Target, a DUF600 family protein from Propionibacteriaceae: MTPEKRDELITAILQAAVNWLPEDFDELWLVIESEDHVANTVLFFTSADGPARALSPDFPDELDEAVDDLIDTAGDDGEPFHRAVLSYRSSGGASADFDHEPLPGGVVEGSNARMEEFGQTHLGRSWADTPEYTG

Starting design, a 92-residue minibinder: MLGHFKQFLEDLAKDKDLKEKVIKVLEEILANKGDRKEVKKLKKEFKKLLDEAKEIFKDDPTAQFIIKFLPNTGLNSRTKKFIIDILKAAPN

Folding the sequences together gives this model.
Amino acid sequence: MTPEKRDELITAILQAAVNWLPEDFDELWLVIESEDHVANTVLFFTSADGPARALSPDFPDELDEAVDDLIDTAGDDGEPFHRAVLSYRSSGGASADFDHEPLPGGVVEGSNARMEEFGQTHLGRSWADTPEYTG
Amino acid sequence: MLGHFKQFLEDLAKDKDLKEKVIKVLEEILANKGDRKEVKKLKKEFKKLLDEAKEIFKDDPTAQFIIKFLPNTGLNSRTKKFIIDILKAAPN
């Protein structure tokens, strides 16, 4: 896909993610892992006044469809990715990092461990222990 | 890969009543995306259904791991649809 189309898709995803957040944030990451027919996505964010958290991806249609558009467009253009990390700071600045190599265990068996590692690295905590995620 | 997950779903589908209830709750979650309060209620029901499955899979540590994480993971809609498709295609 063209750089312009990629930026358009990433912008749509990040705007929908910000709209979904329940509170103000300092920095957010949307981590997307994809393999064939399955995908796993987690929204991580740091809060100015509270603990860092992760949210379940039972997103509204706008965000869910925007993520699918990125996955499907990359695949249709012959450049499928297995992981994307989209980040955005409330102070300004967005970035995207794509990994096109197959991941150990794929989505179903490997993604939760990688999301736990992401939470430990970027939030300093287990993402499954955050207030909204604990069941 | 998807091999262990697909096998888990095919084994789950051997219990006809549980299979139908899991399909129904996942379809209801998909129909209510974006409604945080309704989805939270439905995910509690999904968790209860998987807790029932623990007895079926009591001697399978991989299945126990999947049962624990599946209702609490970040499954995209395409993954929920995949689960539904596998469960519907599995013979009873």

The site centred on target strand residues V38 to T41, flanked by an acidic stretch (D58, D61, D64, D68, D72) and by V108 and E109. Binder loop residues T73 to N76 lay along the strand, the following helix reached the acidic stretch, and the first helix met V108 and E109. All structures and binding outcomes here were computed and ranked by a model's score of the interface, not measured.

The variant L2→I ranked about level with the start, which remained the incumbent. Either side chain in this N-terminal loop rested against target V38, so the position seemed indifferent to where the chain branched.

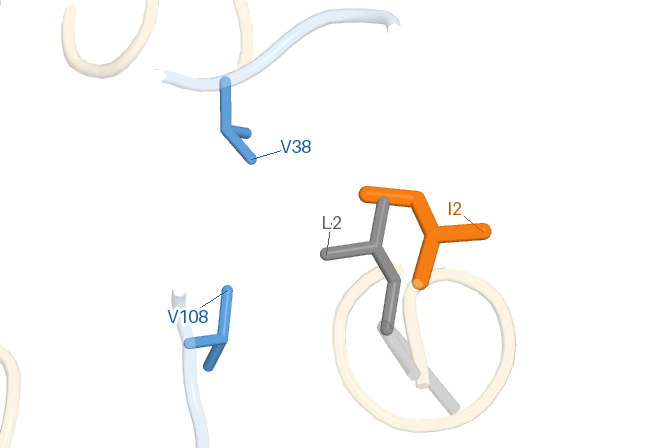
L2→I beside target V38 and V108, with the old side chain gray, the new one orange and target residues blue. In every panel, a dashed line is a polar contact in that particular model; only those that persist from model to model count as bonds in the text.

With K33→R/S77→N/R78→A, predicted affinity decreased sharply. Binder K33 had formed salt bridges to target D61 and D64, and S77 a hydrogen bond to D64. Binder R78 had paired with target D68 and D72 while lying against V38, A39 and I71. The variant could not be placed reliably. Alanine cannot supply arginine's charge or reach, but the loss could not be assigned to one mutation.

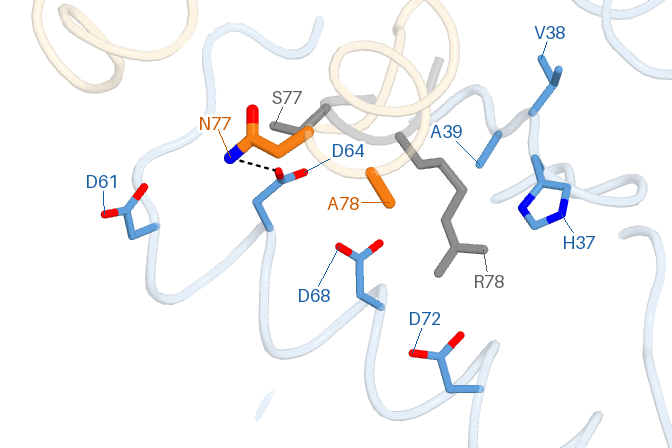
R78→A and S77→N with target V38, D64, D68 and D72.

L75→N left the ranking essentially unchanged and was not kept. The loop leucine had only grazed target A39, N40 and P57, whereas asparagine hydrogen-bonded to the backbone of T41 and S56. Binder K43 lost its own bond to S56, perhaps cancelling the gain.

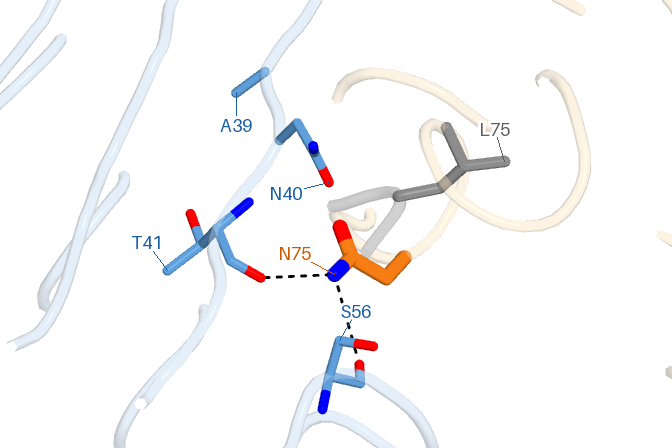
L75→N among target A39, N40, T41 and S56.

F69→L/T73→F/R78→L was far inferior by the score. Binder F69 had merely brushed target N112, and T73 had hydrogen-bonded to target N40. No dependable complex emerged. Removing both the threonine hydroxyl and the arginine charge plausibly left polar target groups without partners.

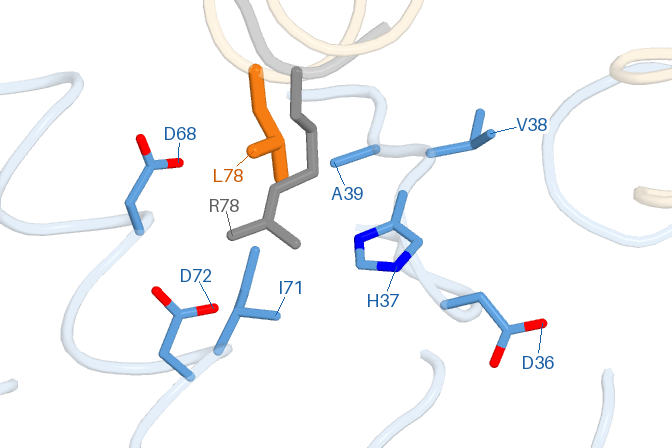
R78→L with target V38, D68, I71 and D72.

The single mutation N76→I ranked worse. In the binder's loop, asparagine had made a main-chain hydrogen bond with target A39, packed against A39 and N40, and bonded to both backbone and side chain of T41. The new binding geometry was uncertain. Isoleucine branches right next to the backbone, which may suit a loop pressed against a strand poorly.

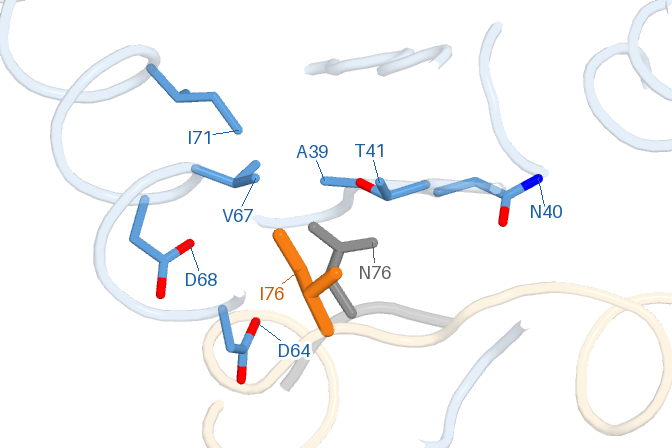
N76→I with target A39, N40, T41 and V67.

Predicted affinity decreased with R78→K, and the model found no convincing arrangement. Lysine kept the positive charge facing target D68 and D72, so charge alone appeared insufficient. Arginine's longer reach and broad guanidinium group probably let it engage both carboxylates while covering target I71.

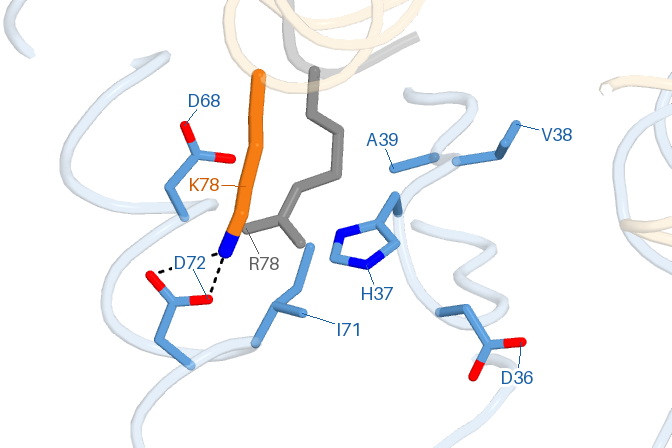
R78→K near target D68, I71 and D72.

H4→K/T73→F/T79→V ranked far below the incumbent. The original residues had hydrogen-bonded to target E109, N40 and the A39 backbone, respectively, and the variant's contacts were unresolved. Valine keeps threonine's shape but lacks its hydroxyl, and phenylalanine adds bulk, so lost bonds and crowding were both possible causes.

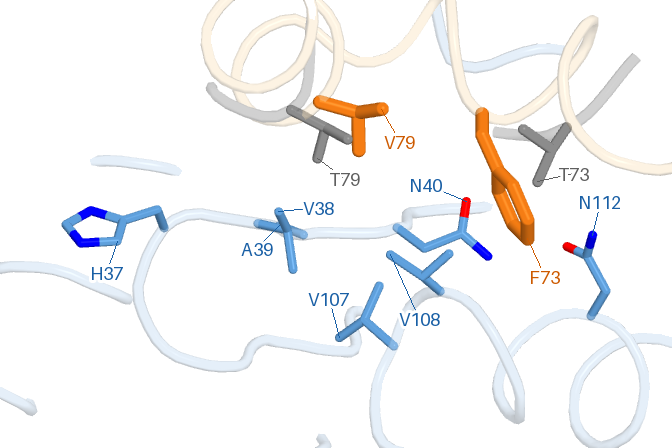
T73→F and T79→V, laid onto the earlier design's pose, with target V38, A39, N40 and V108.

For L2→F/G74→S/R78→F, the decrease in predicted affinity was large. Binder L2 had touched target V38, and G74 had used its backbone to bond with target N40 and T41. No trustworthy pose was obtained. A side chain at 74 might have disturbed that close approach, and phenylalanine at 78 could not form the arginine's salt bridges.

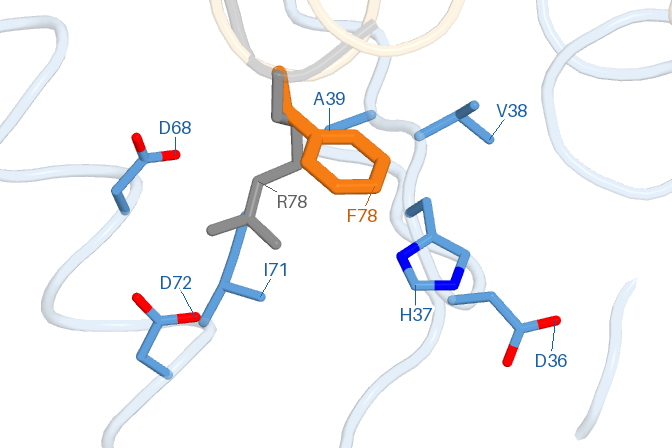
R78→F, superimposed on the earlier design's pose, with target H37, D68, I71 and D72.

M1→V made no appreciable difference to the score, and the start stayed in place. Methionine had skimmed target E35, G105, G106 and E109, while valine settled against G105. Such a small contact at the chain end seemed to count for little.

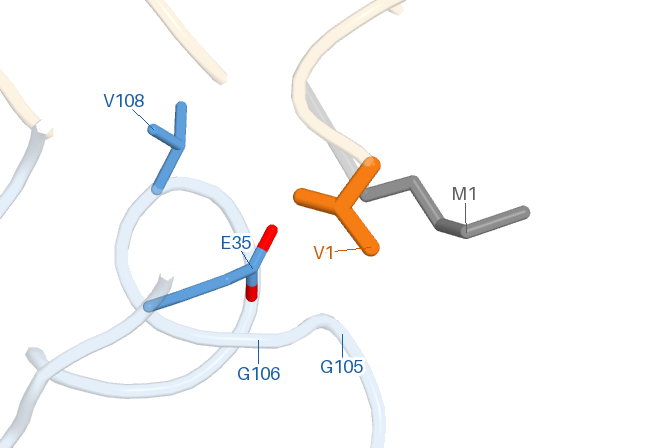
M1→V beside target E35, G105, G106 and V108.

F5→D/K33→R/R36→P was inferior by the score. Binder F5 had covered target V108, K33 had paired with target D61 and D64, and R36 had lain against target W20 and bonded to its backbone. Without a reliable structure, the suspects included a carboxylate facing a hydrophobic residue and a proline in a helix.

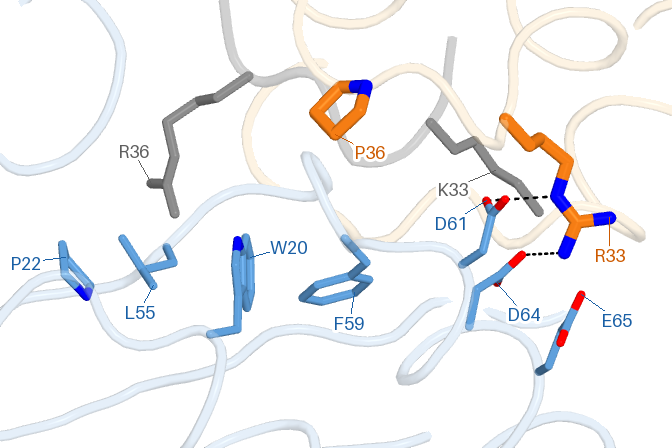
K33→R and R36→P with target W20, D61 and D64.

The variant H4→P/Q64→V/N76→S ranked worse, and its placement was uncertain. Binder Q64 had made no lasting target contact, but H4 had bonded to target E109 and N76 to the target strand. Proline may have disturbed the first helix, and serine may have been too small to fill the space beside target A39 and N40.

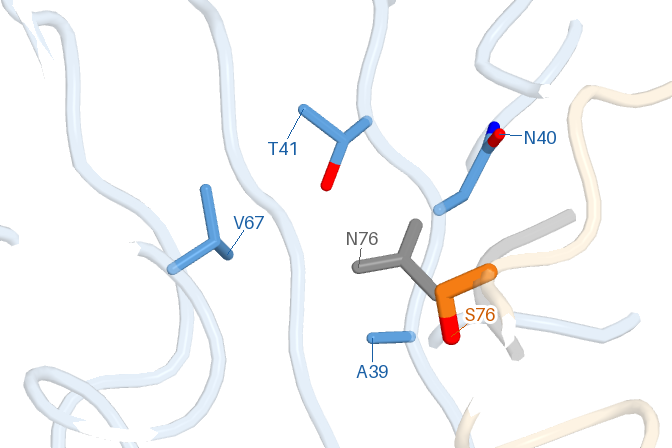
N76→S with target A39, N40, T41 and V67.

R36→H/K43→N/N76→F came out about even with the incumbent and was not carried forward. Binder H36 lost the contact with target W20, and N43 traded bonds to target S56 and D58 for packing against P57. Binder F76 gave up asparagine's hydrogen bonds but pressed against target A39, N40, T41, F59, D64 and V67. Elsewhere, binder F69 gained contact with target V38 and N40, while binder K80 lost its salt bridge to D58. Added packing may have balanced the polar losses.

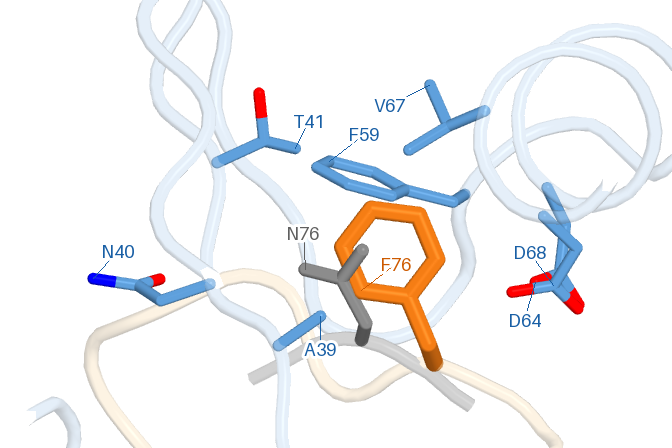
N76→F among target A39, T41, F59, D64 and V67.

R36→E/K43→E/R78→M decreased predicted affinity greatly and yielded no credible complex. Binder K43 had been paired with target D58, and R78 with target D68 and D72. Removing positive residues while adding glutamates probably turned attraction to this acidic surface into repulsion.

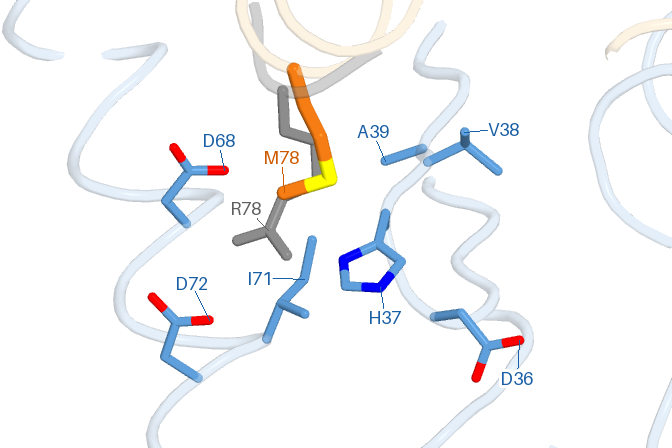
R78→M, laid onto the earlier design's pose, with target D68, I71 and D72.

On its own, R78→N ranked below the incumbent. Its contacts could not be established, but a short, neutral amide would be unlikely to replace either the salt bridges to target D68 and D72 or the packing against I71.

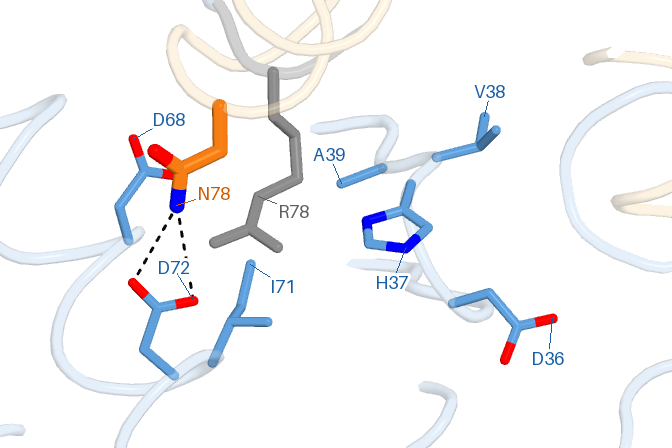
R78→N near target A39, D68, I71 and D72.

F5→G/K33→A/T79→I ranked far worse, with no well-defined binding mode. Together the mutations removed the ring on target V108, the charge facing target D61 and D64, and the hydroxyl bonded to the target A39 backbone. Any of these losses could have contributed.

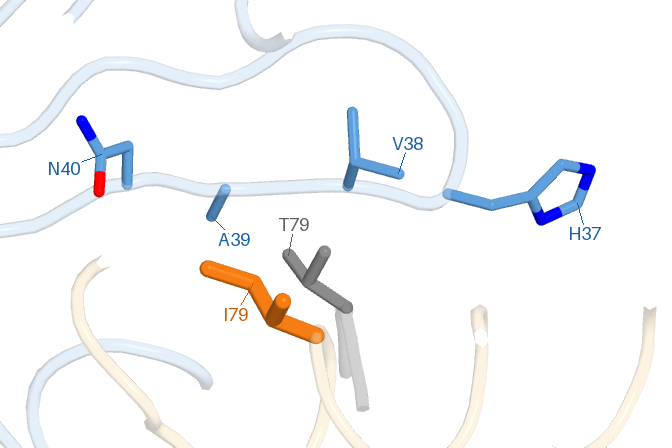
T79→I, superimposed on the earlier design's pose, with target H37, V38, A39 and N40.

F82→A lowered predicted affinity. The phenylalanine, a helical turn beyond binder R78, had lain against target H37 and V38. The variant could not be positioned with confidence, and a methyl group was presumably too small to cover that patch.

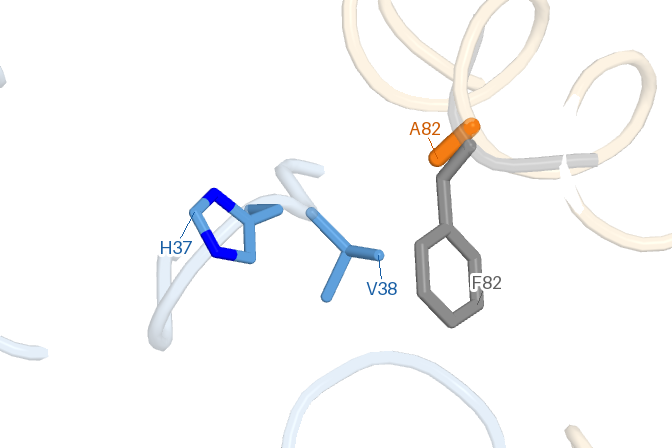
F82→A beside target H37 and V38.

With F65→N, predicted affinity increased, and the variant became the incumbent. The phenylalanine, in the binder's fourth helix, had made no persistent target contact. Asparagine only brushed target E109, and binder K43 lost its bond to target S56, so the contacts did not explain the gain. A small polar residue may simply have sat more comfortably near the glutamate.

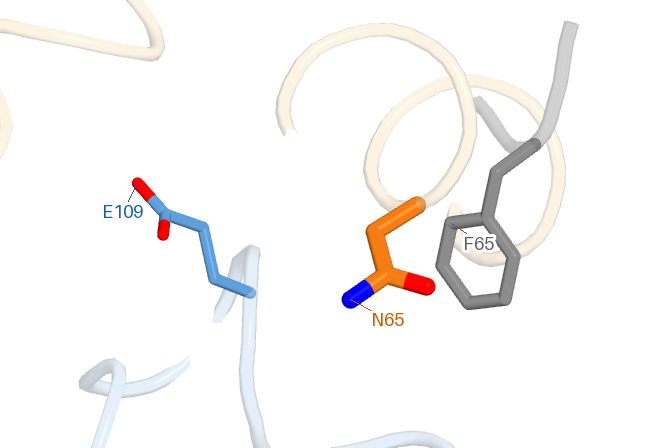
F65→N with target E109.

K43→S/P71→K/N76→L, added on top of F65→N, was far superior by the score and took over as incumbent. Binder L76 gave up asparagine's hydrogen bonds to target T41, but packed against A39, N40, T41 and V67 and made a main-chain bond with A39. Leucine branches farther from the backbone than isoleucine, which may explain why it fitted here. Binder S43 hydrogen-bonded to target D58, which lysine had only grazed in the previous incumbent. Neither residue at 71 held a target contact, though replacing proline may have relaxed the fourth helix. Binder K47 gained a salt bridge to target E132 and N65 a bond to the target E109 backbone, while binder R36 left target W20 and G74 lost its bond to target N40. No single mutation could be credited.

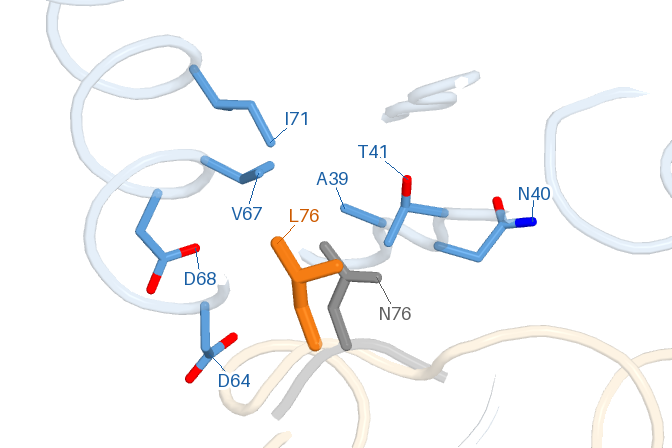
N76→L among target A39, N40, T41 and V67.

Against that incumbent, M1→T/K47→Y/N72→T ranked far worse. Binder T1 exchanged methionine's packing against target E35 for a backbone bond to E109. Binder Y47 lost the salt bridge to target E132, and T72 bonded to target N112 where asparagine had rested on W127. Binder T73 also picked up N112, while N65 lost its bonds to target E109 and N112. The new contacts apparently did not repay those displaced, though each mutation's share was unknown.

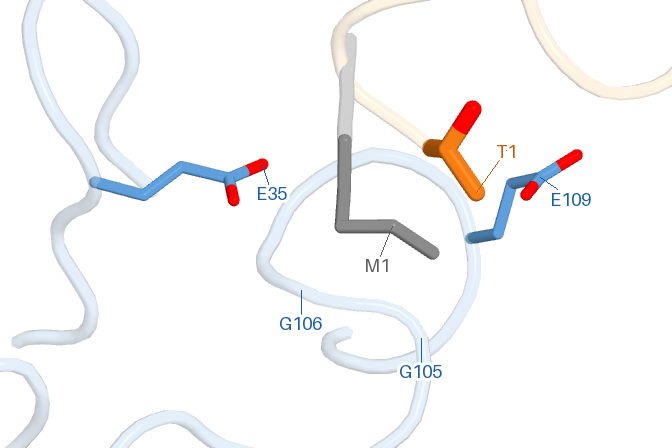
M1→T beside target E35, G105, G106 and E109.

The best design overall carried K43→S/F65→N/P71→K/N76→L, ranked far better than the start and had a confidently predicted interface: MLGHFKQFLEDLAKDKDLKEKVIKVLEEILANKGDRKEVKKLSKEFKKLLDEAKEIFKDDPTAQNIIKFLKNTGLLSRTKKFIIDILKAAPN

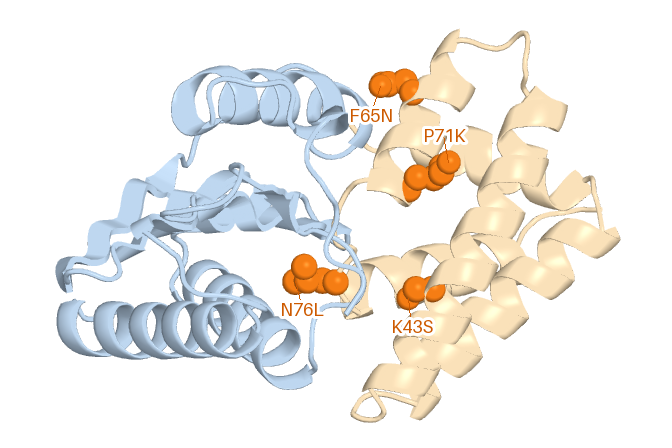
The whole final complex, with the target pale blue, the binder pale orange and side chains that differ from the start as orange spheres.

The predictions favored a binder that paired its backbone with the target strand, through G74 to target T41 and L76 to target A39, with threonines close by at 73 and 79. Position 78 called for arginine to meet target D68 and D72, and every variant replacing it ranked lower, even with lysine. Position 82 favored a large ring over alanine against target H37 and V38. At 76, leucine reaching target V67 belonged to the best combination and phenylalanine to a neutral one, whereas isoleucine alone was unfavorable. At 65, asparagine beat phenylalanine, and in the best design it bonded to target E109 and N112.

Support for the surrounding positions came only from combined mutations. It pointed to hydrophobic F5 on target V108, polar H4 and S43 bonding to target E109 and D58, and positive K33 and K47 facing target D64 and E132. The predictions disfavored variants that added acidic residues against this acidic target, put prolines into contacting helices, or swapped the threonines at 73 and 79 for purely hydrophobic side chains.